Designing a nanobody against archaeal translation initiation factor 5A

The target was translation initiation factor 5A from Archaea, possibly a single domain of it.

Target sequence: MGWQEAEVRELKVGRYMMVDETPCKIMEINLSKPGKHGEAKARIVAIGIFDNQKKSVVFPVKHKVKVPIIEKKNAQVLSVANNEAQLMDSETYETFVLPLEPDQIDKVKPGTEVSYWEAMGTRRIMLQN

Starting nanobody, numbered sequentially along the chain: EVQLQESGGGLVQAGGSLRLSCAASGSISGAVAAGWYRQAPGKQREVVAVILSDGSTRYVDSVKGRFTISRDNAKNTVYLQMNSLKPEDTAVYYCNVRFALSRGGEEWGKGTLVTVSS

Predicted complex (target, then binder):
Amino acid sequence: MGWQEAEVRELKVGRYMMVDETPCKIMEINLSKPGKHGEAKARIVAIGIFDNQKKSVVFPVKHKVKVPIIEKKNAQVLSVANNEAQLMDSETYETFVLPLEPDQIDKVKPGTEVSYWEAMGTRRIMLQN
Amino acid sequence: EVQLQESGGGLVQAGGSLRLSCAASGSISGAVAAGWYRQAPGKQREVVAVILSDGSTRYVDSVKGRFTISRDNAKNTVYLQMNSLKPEDTAVYYCNVRFALSRGGEEWGKGTLVTVSS
């Protein structure tokens, strides 16, 4: 399984969590406590690692969430066609195809090496900034 | 559609050598990668060696220095020279060819058994 369990109170900005089956990077955490006897709640703003979609959720701080295991890997570019790249992982030599984002099309060339991230069975080319 | 056929497998004593051949039924000039993989009983198929279109090669650590992959463009054939064979090299060996995305396709051979006895 590509995740581990944590309570919301353990989460920190810059770390990761699952939101609606999607691996996300935590951008904000705002704590509040409704009334004297209410359990503290966290409002979390996160951005999907693979889709860049902004998400907001509110959970009690003792609520348990999934924290994805994110692997950062390298692959050699074998070919490019139709805004897709055929890649070979640099350590395992597994070959797979990933779509190129618009900002990646001119930067991903055959014969070069790229970084990619893998979490929960999903992969994305992640060019260095 | 290209078909791949391996040959050269068999029984060999530890320390011995074998040369595997993978003959393609058609042109493999457009292949971006060709390789050898193996599957031992009860294990997952694993990579052994890959040769890229630029002639560069990659090897799994357990075979580095002992195995050599090569390609004969004129004969549409991929080779695996296996030296200093060990019992742990015992497996069915499969040839694989990958074509560029614009052409499409990945082809596998049916495998050849290599048995290394002590």

All structures here were computed, and the binding outcomes drawn from them are predictions rather than measurements.

1. The first mutation was F99I, in the nanobody's CDR3. Phe99 made a backbone hydrogen bond to Gln86, on a strand of the target. Our model suggested that F99I hindered recognition of the target, so the starting design remained the parent, the best design so far and the base for the next variant. The mutant could not be placed on the target with confidence. Isoleucine has the same backbone groups as phenylalanine, so the side chain presumably mattered indirectly, perhaps because an aromatic ring held the loop in shape better than a smaller, branched group.

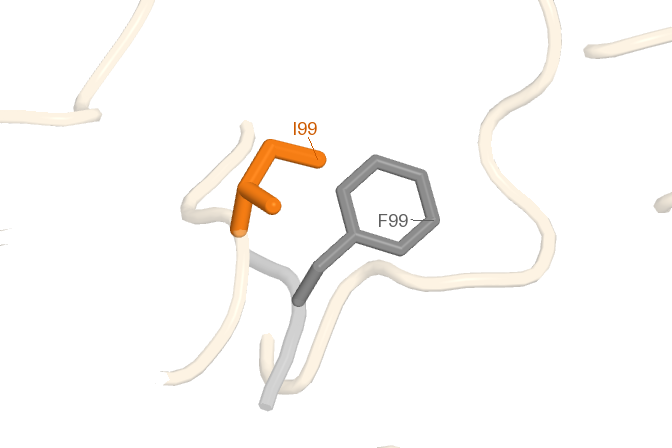
Close-up of F99I, with the old side chain in gray and the new one in orange; target residues, blue in these close-ups, are too distant to appear here. In every panel, a dashed line is a polar contact in that particular model; the text goes by what most predictions agree on, which may be fewer bonds.

2. S53L replaced a small polar residue in CDR2 with a larger hydrophobic one. Ser53 had no consistent contact with the target. Taken on its own, the mutation appeared neutral for predicted binding, and the parent was kept. Leu53 found no steady partner either. A hydrophobic side chain generally helps when it is buried against something, and this one probably had no target surface within reach.

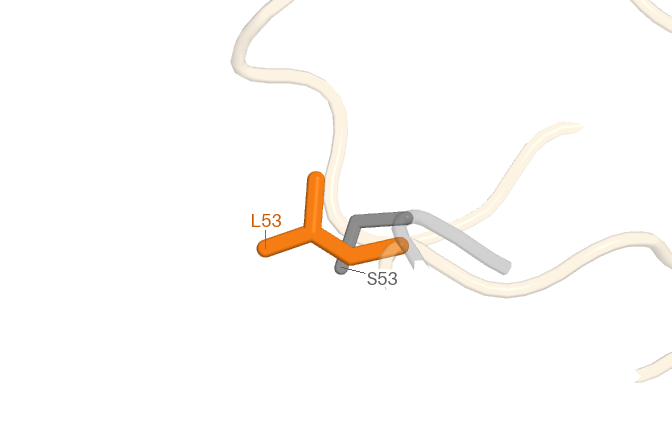
Close-up of S53L, with no target residue near enough to be drawn.

3. R98K exchanged one positively charged residue for another in CDR3. Arg98 lay against the target's Thr95 and formed a hydrogen bond with it. The variant's predicted engagement with the target intensified, and it became the new parent. Lys98 still rested against Thr95, but without the hydrogen bond, so that bond was evidently dispensable. The slimmer lysine may have fitted beside the strand more easily than arginine's broad guanidinium group, although the contacts alone did not explain the gain.

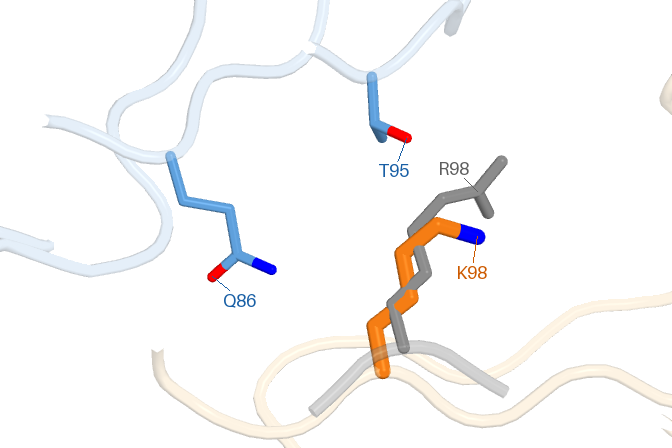
Close-up of R98K, with target residues Gln86 and Thr95.

4. A100P put proline into CDR3, where Ala100 only grazed the target's Ser79 and Gln86. Built from the R98K parent, the variant was predicted to be neither a stronger nor a weaker binder, and it was set aside. Pro100 brushed the same two residues, while the nanobody's Leu52 lost its contact with the target's Met88. Proline restricts the backbone and cannot donate a backbone hydrogen bond, so its acceptance suggested that the loop needed neither much flexibility nor an amide donor at this position.

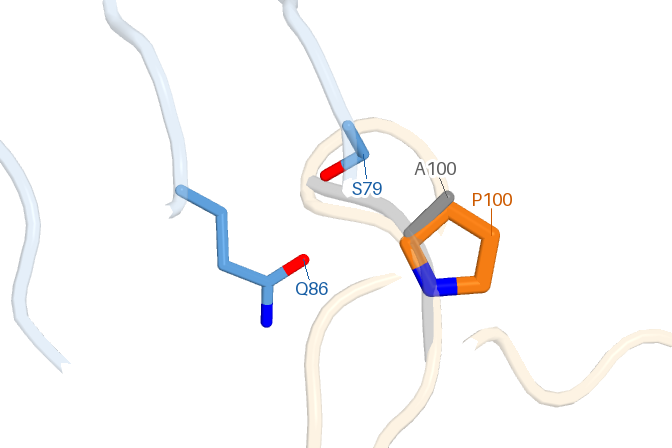
Close-up of A100P, with target residues Ser79 and Gln86.

5. L101Y changed a well-connected CDR3 residue. Leu101 made a backbone hydrogen bond to the target's Ser79 and nestled against Glu84, Ala85, Gln86 and Val97. The mutation seemed to diminish predicted affinity and was not kept. Tyr101 still touched Glu84, Gln86 and Val97, and it added a hydrogen bond to Glu84 and a backbone one to Gln86, but it gave up the Ser79 bond and the Ala85 contact. Elsewhere, the nanobody's Val50 met the target's Tyr93, and Leu52 left Met88. The long, flat ring probably fitted this patch less snugly than leucine, and the new hydrogen bonds did not compensate.

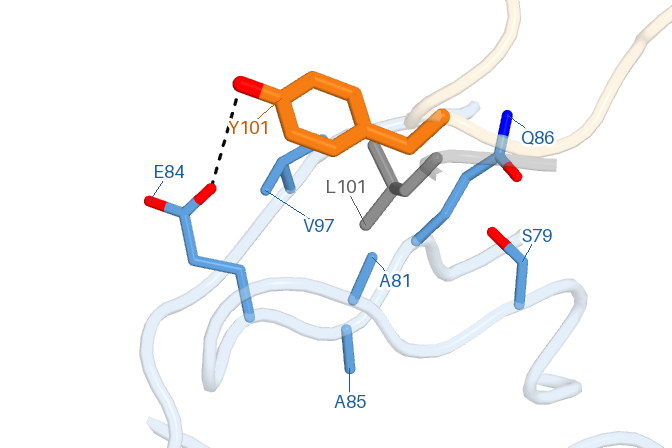
Close-up of L101Y, with target residues Ser79, Ala81, Glu84, Ala85, Gln86 and Val97.

6. V32Y enlarged a CDR1 residue. Val32 sat against the target's Leu78, pairing two aliphatic side chains. Our model suggested that V32Y severely hindered recognition of the target, and the parent stayed as it was. No reliable bound arrangement emerged, so the contacts of Tyr32 could not be read. A plausible explanation is that the space beside Leu78 accommodated valine but was too tight for a tyrosine ring.

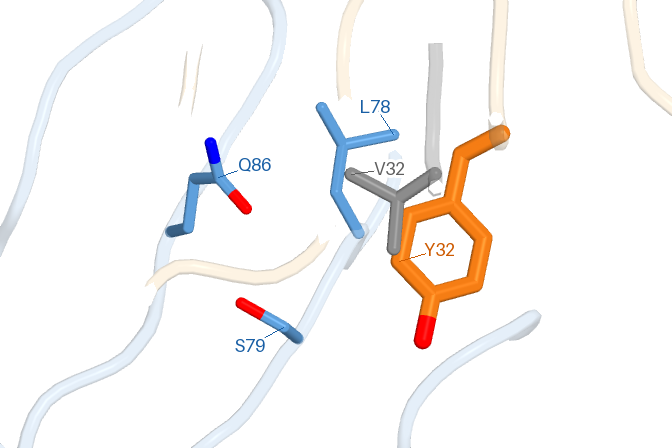
Close-up of V32Y, with target residues Leu78, Ser79 and Gln86.

7. S102Y introduced an aromatic residue into CDR3, where Ser102 made only glancing contact with the target's Ala81. Taken on its own, it appeared neither to favor nor to disfavor predicted binding, and it was not carried forward. Tyr102 lay against the target's Ala81 and Asn82 and hydrogen-bonded to Glu84. Meanwhile, the nanobody's Val50 gained a contact with Tyr93 and Leu52 lost its contact with Met88. The added interactions may have been too peripheral to matter, or may have been offset by the shift elsewhere.

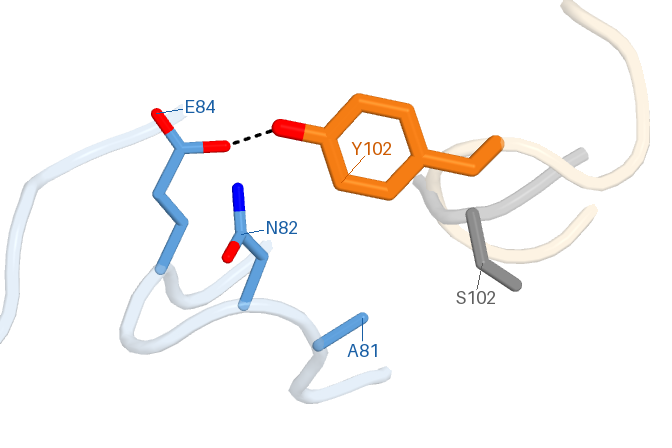
Close-up of S102Y, with the old binder laid onto the new pose and target residues Ala81, Asn82 and Glu84 drawn.

8. Y59R placed a positive charge in CDR2. Tyr59 had made a backbone hydrogen bond to the target's Tyr93 in the starting design, but in the current parent it only brushed that residue. The variant's modeled engagement with the target grew stronger, and it became the parent, now carrying R98K and Y59R. Arg59 touched Tyr93 just as lightly, so direct contacts did not account for the improvement. One possibility is a longer-range attraction to the acidic residues that flank Tyr93 in the target's sequence.

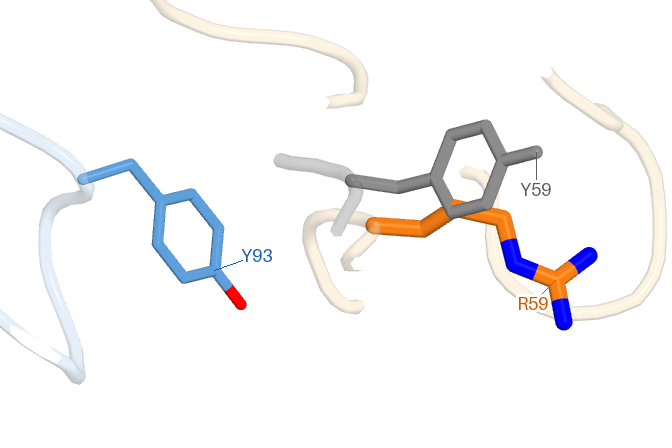
Close-up of Y59R, with target residue Tyr93.

9. E106L swapped a negative charge in CDR3 for a hydrophobic side chain. Glu106 had no lasting contact with the target. Built from the doubly mutated parent, the variant was predicted to be a much weaker binder and was dropped. Leu106 made no steady contact either, and the only change at the interface was a new contact between the nanobody's Val50 and the target's Met88. That did not explain so large a loss. The glutamate may have acted within the nanobody, helping to position CDR3.

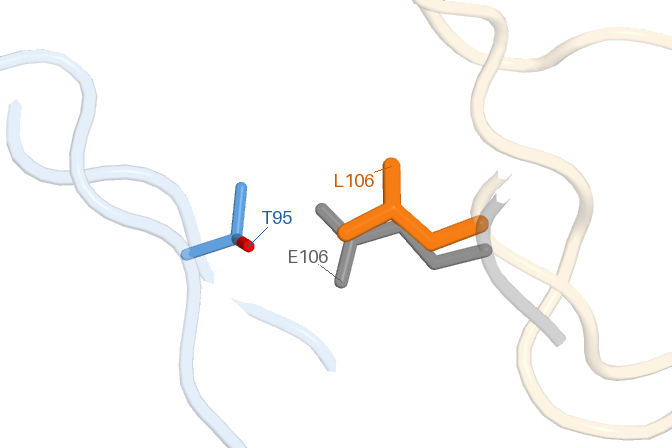
Close-up of E106L, with target residue Thr95.

10. E106P put proline at the same position, again replacing a glutamate that stood clear of the target. It seemed to diminish predicted affinity sharply, and Glu106 was retained. Pro106 did not engage the target, but the nanobody's Leu101 shifted, losing its packing with Ala85 and Gln86 while gaining a contact with Ala81 and a backbone hydrogen bond to Gln86. Two quite different replacements had now fared badly, which pointed to the loss of glutamate itself. Its carboxylate may have supported the loop's conformation or the local charge balance.

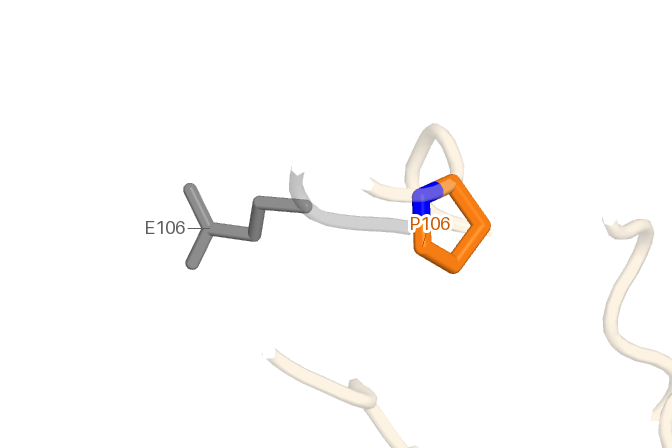
Close-up of E106P, with the old binder laid onto the new pose and no target residue near enough to be drawn.

11. A33L lengthened a CDR1 side chain next to Val32. Ala33 made no consistent contact with the target. Our model suggested that A33L enhanced recognition of the target, and it joined R98K and Y59R in the new parent. Leu33 reached both Leu78 and Met88, two hydrophobic residues on the target's strands. It probably filled a gap that alanine's methyl group had left open, burying nonpolar surface on both sides. Unlike the leucine tried at position 53, this one had suitable partners within reach.

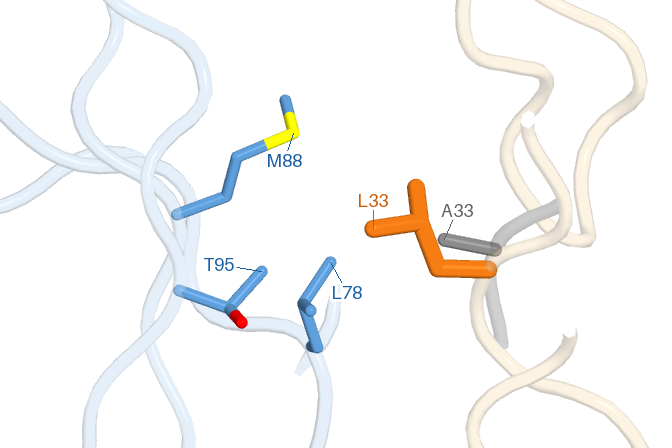
Close-up of A33L, with target residues Leu78, Met88 and Thr95.

12. L101Y was tried again, now in the parent with three mutations. Leu101 still made its backbone hydrogen bond to the target's Ser79 and lay against Glu84, Ala85, Gln86 and Val97. Taken on its own, the mutation appeared to disfavor predicted binding, and leucine stayed. This time Tyr101 kept the Ser79 bond and added a backbone bond to Gln86, but its packing was limited to Gln86 and Val97. Loss of the Ser79 bond therefore could not explain both tyrosine results. Both variants lost the Ala85 contact, which supported a poorer side-chain fit as the cause.

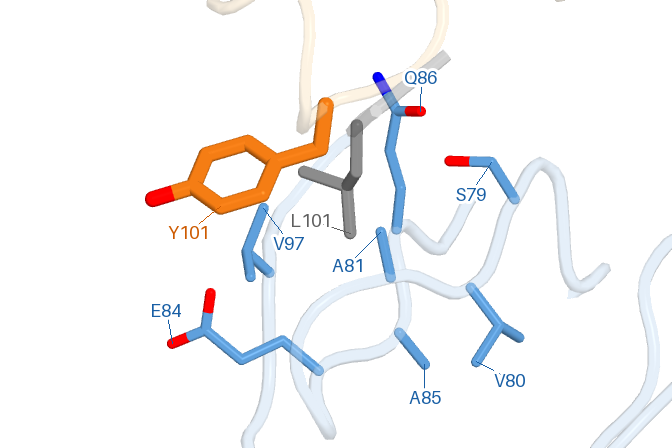
Close-up of L101Y, with target residues Ser79, Val80, Ala81, Glu84, Ala85, Gln86 and Val97.

13. L52I moved the branch point of a CDR2 side chain without changing its size. Leu52 rested against the target's Met88. The variant's predicted engagement with the target remained steady, and the parent was unchanged. Ile52 made the same contact. Methionine is flexible, and it could probably settle against either isomer.

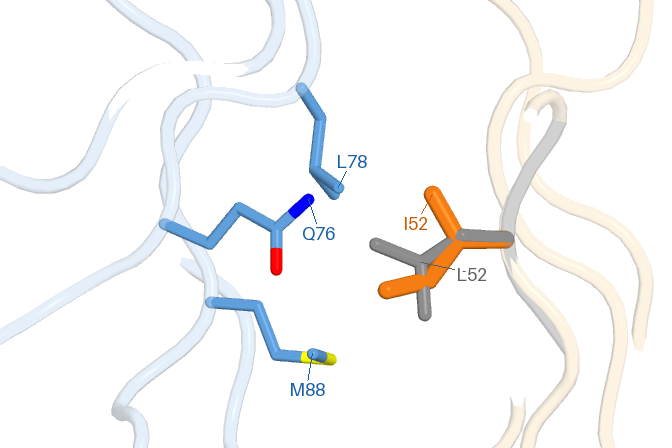
Close-up of L52I, with target residues Gln76, Leu78 and Met88.

14. A100S added a hydroxyl group in CDR3, where Ala100 skimmed the target's Ser79 and Gln86. Built from the same parent, the variant was expected to bind about as strongly and was not adopted. Ser100 remained in marginal contact with both residues, and neighboring Leu101 picked up a contact with the target's Val80. With alanine, proline and serine all comparable, this side chain seemed to contribute little, at least among compact residues.

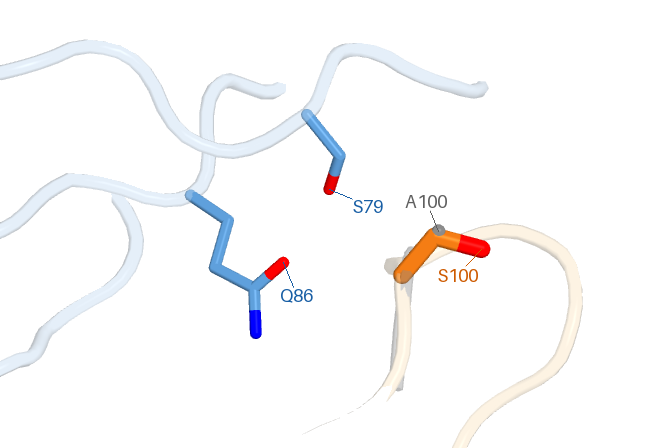
Close-up of A100S, with target residues Ser79 and Gln86.

15. F99Y added a hydroxyl group to the ring of Phe99, the CDR3 residue whose backbone bonded to the target's Gln86. It seemed to leave predicted affinity intact, and the parent was kept. Tyr99 preserved the backbone hydrogen bond and made no new contact. Set beside the isoleucine variant, this suggested that the position needed an aromatic ring, probably to support the loop, and was indifferent to the hydroxyl.

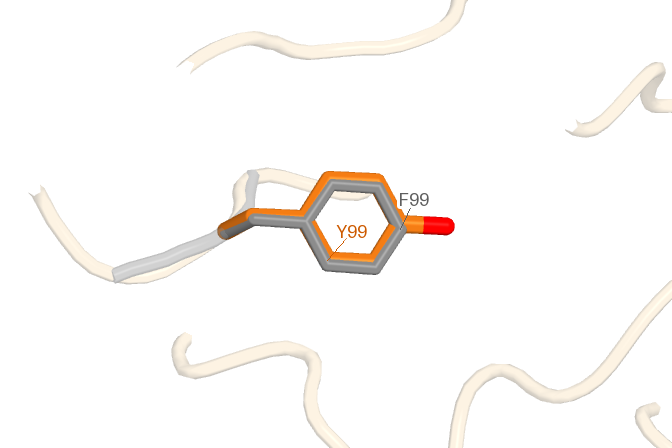
Close-up of F99Y, with no target residue near enough to be drawn.

The best design overall carried A33L, Y59R and R98K. It was predicted to bind far better than the starting nanobody, although its modeled interface was only moderately confident.

Final nanobody sequence: EVQLQESGGGLVQAGGSLRLSCAASGSISGAVLAGWYRQAPGKQREVVAVILSDGSTRRVDSVKGRFTISRDNAKNTVYLQMNSLKPEDTAVYYCNVKFALSRGGEEWGKGTLVTVSS

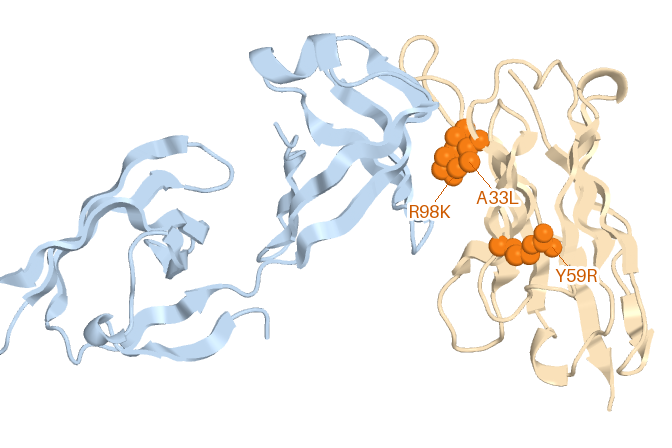
The whole final complex, with the target in pale blue, the nanobody in pale orange and the side chains that differ from the start as orange spheres.

For this target, the predictions favored a binder that covered a surface made mostly of strands with close-fitting aliphatic side chains. The target's Leu78 and Met88 formed a hydrophobic patch, with the nanobody's Val32 against the former, Val50 and Leu52 against the latter, and Leu33 bridging the two. Position 33 did better with leucine than alanine, and position 52 accepted leucine or isoleucine. The target's Tyr93 was met by the nanobody's Val47, Arg58 and Val60, and in the final model by a backbone hydrogen bond from Arg59, where arginine was preferred to tyrosine.

In CDR3, the predictions favored lysine over arginine at position 98, beside the target's Thr95, and an aromatic residue at 99, whose backbone bonded to Gln86. They favored leucine at 101, bonded through its backbone to Ser79 and fitted against Glu84, Ala85, Gln86 and Val97. Positions 53, 100 and 102 tolerated the changes tried but gained nothing from them. The choices to avoid were tyrosine at 32 or 101, isoleucine at 99, and leucine or proline in place of Glu106, which mattered in the models despite having no steady contact with the target.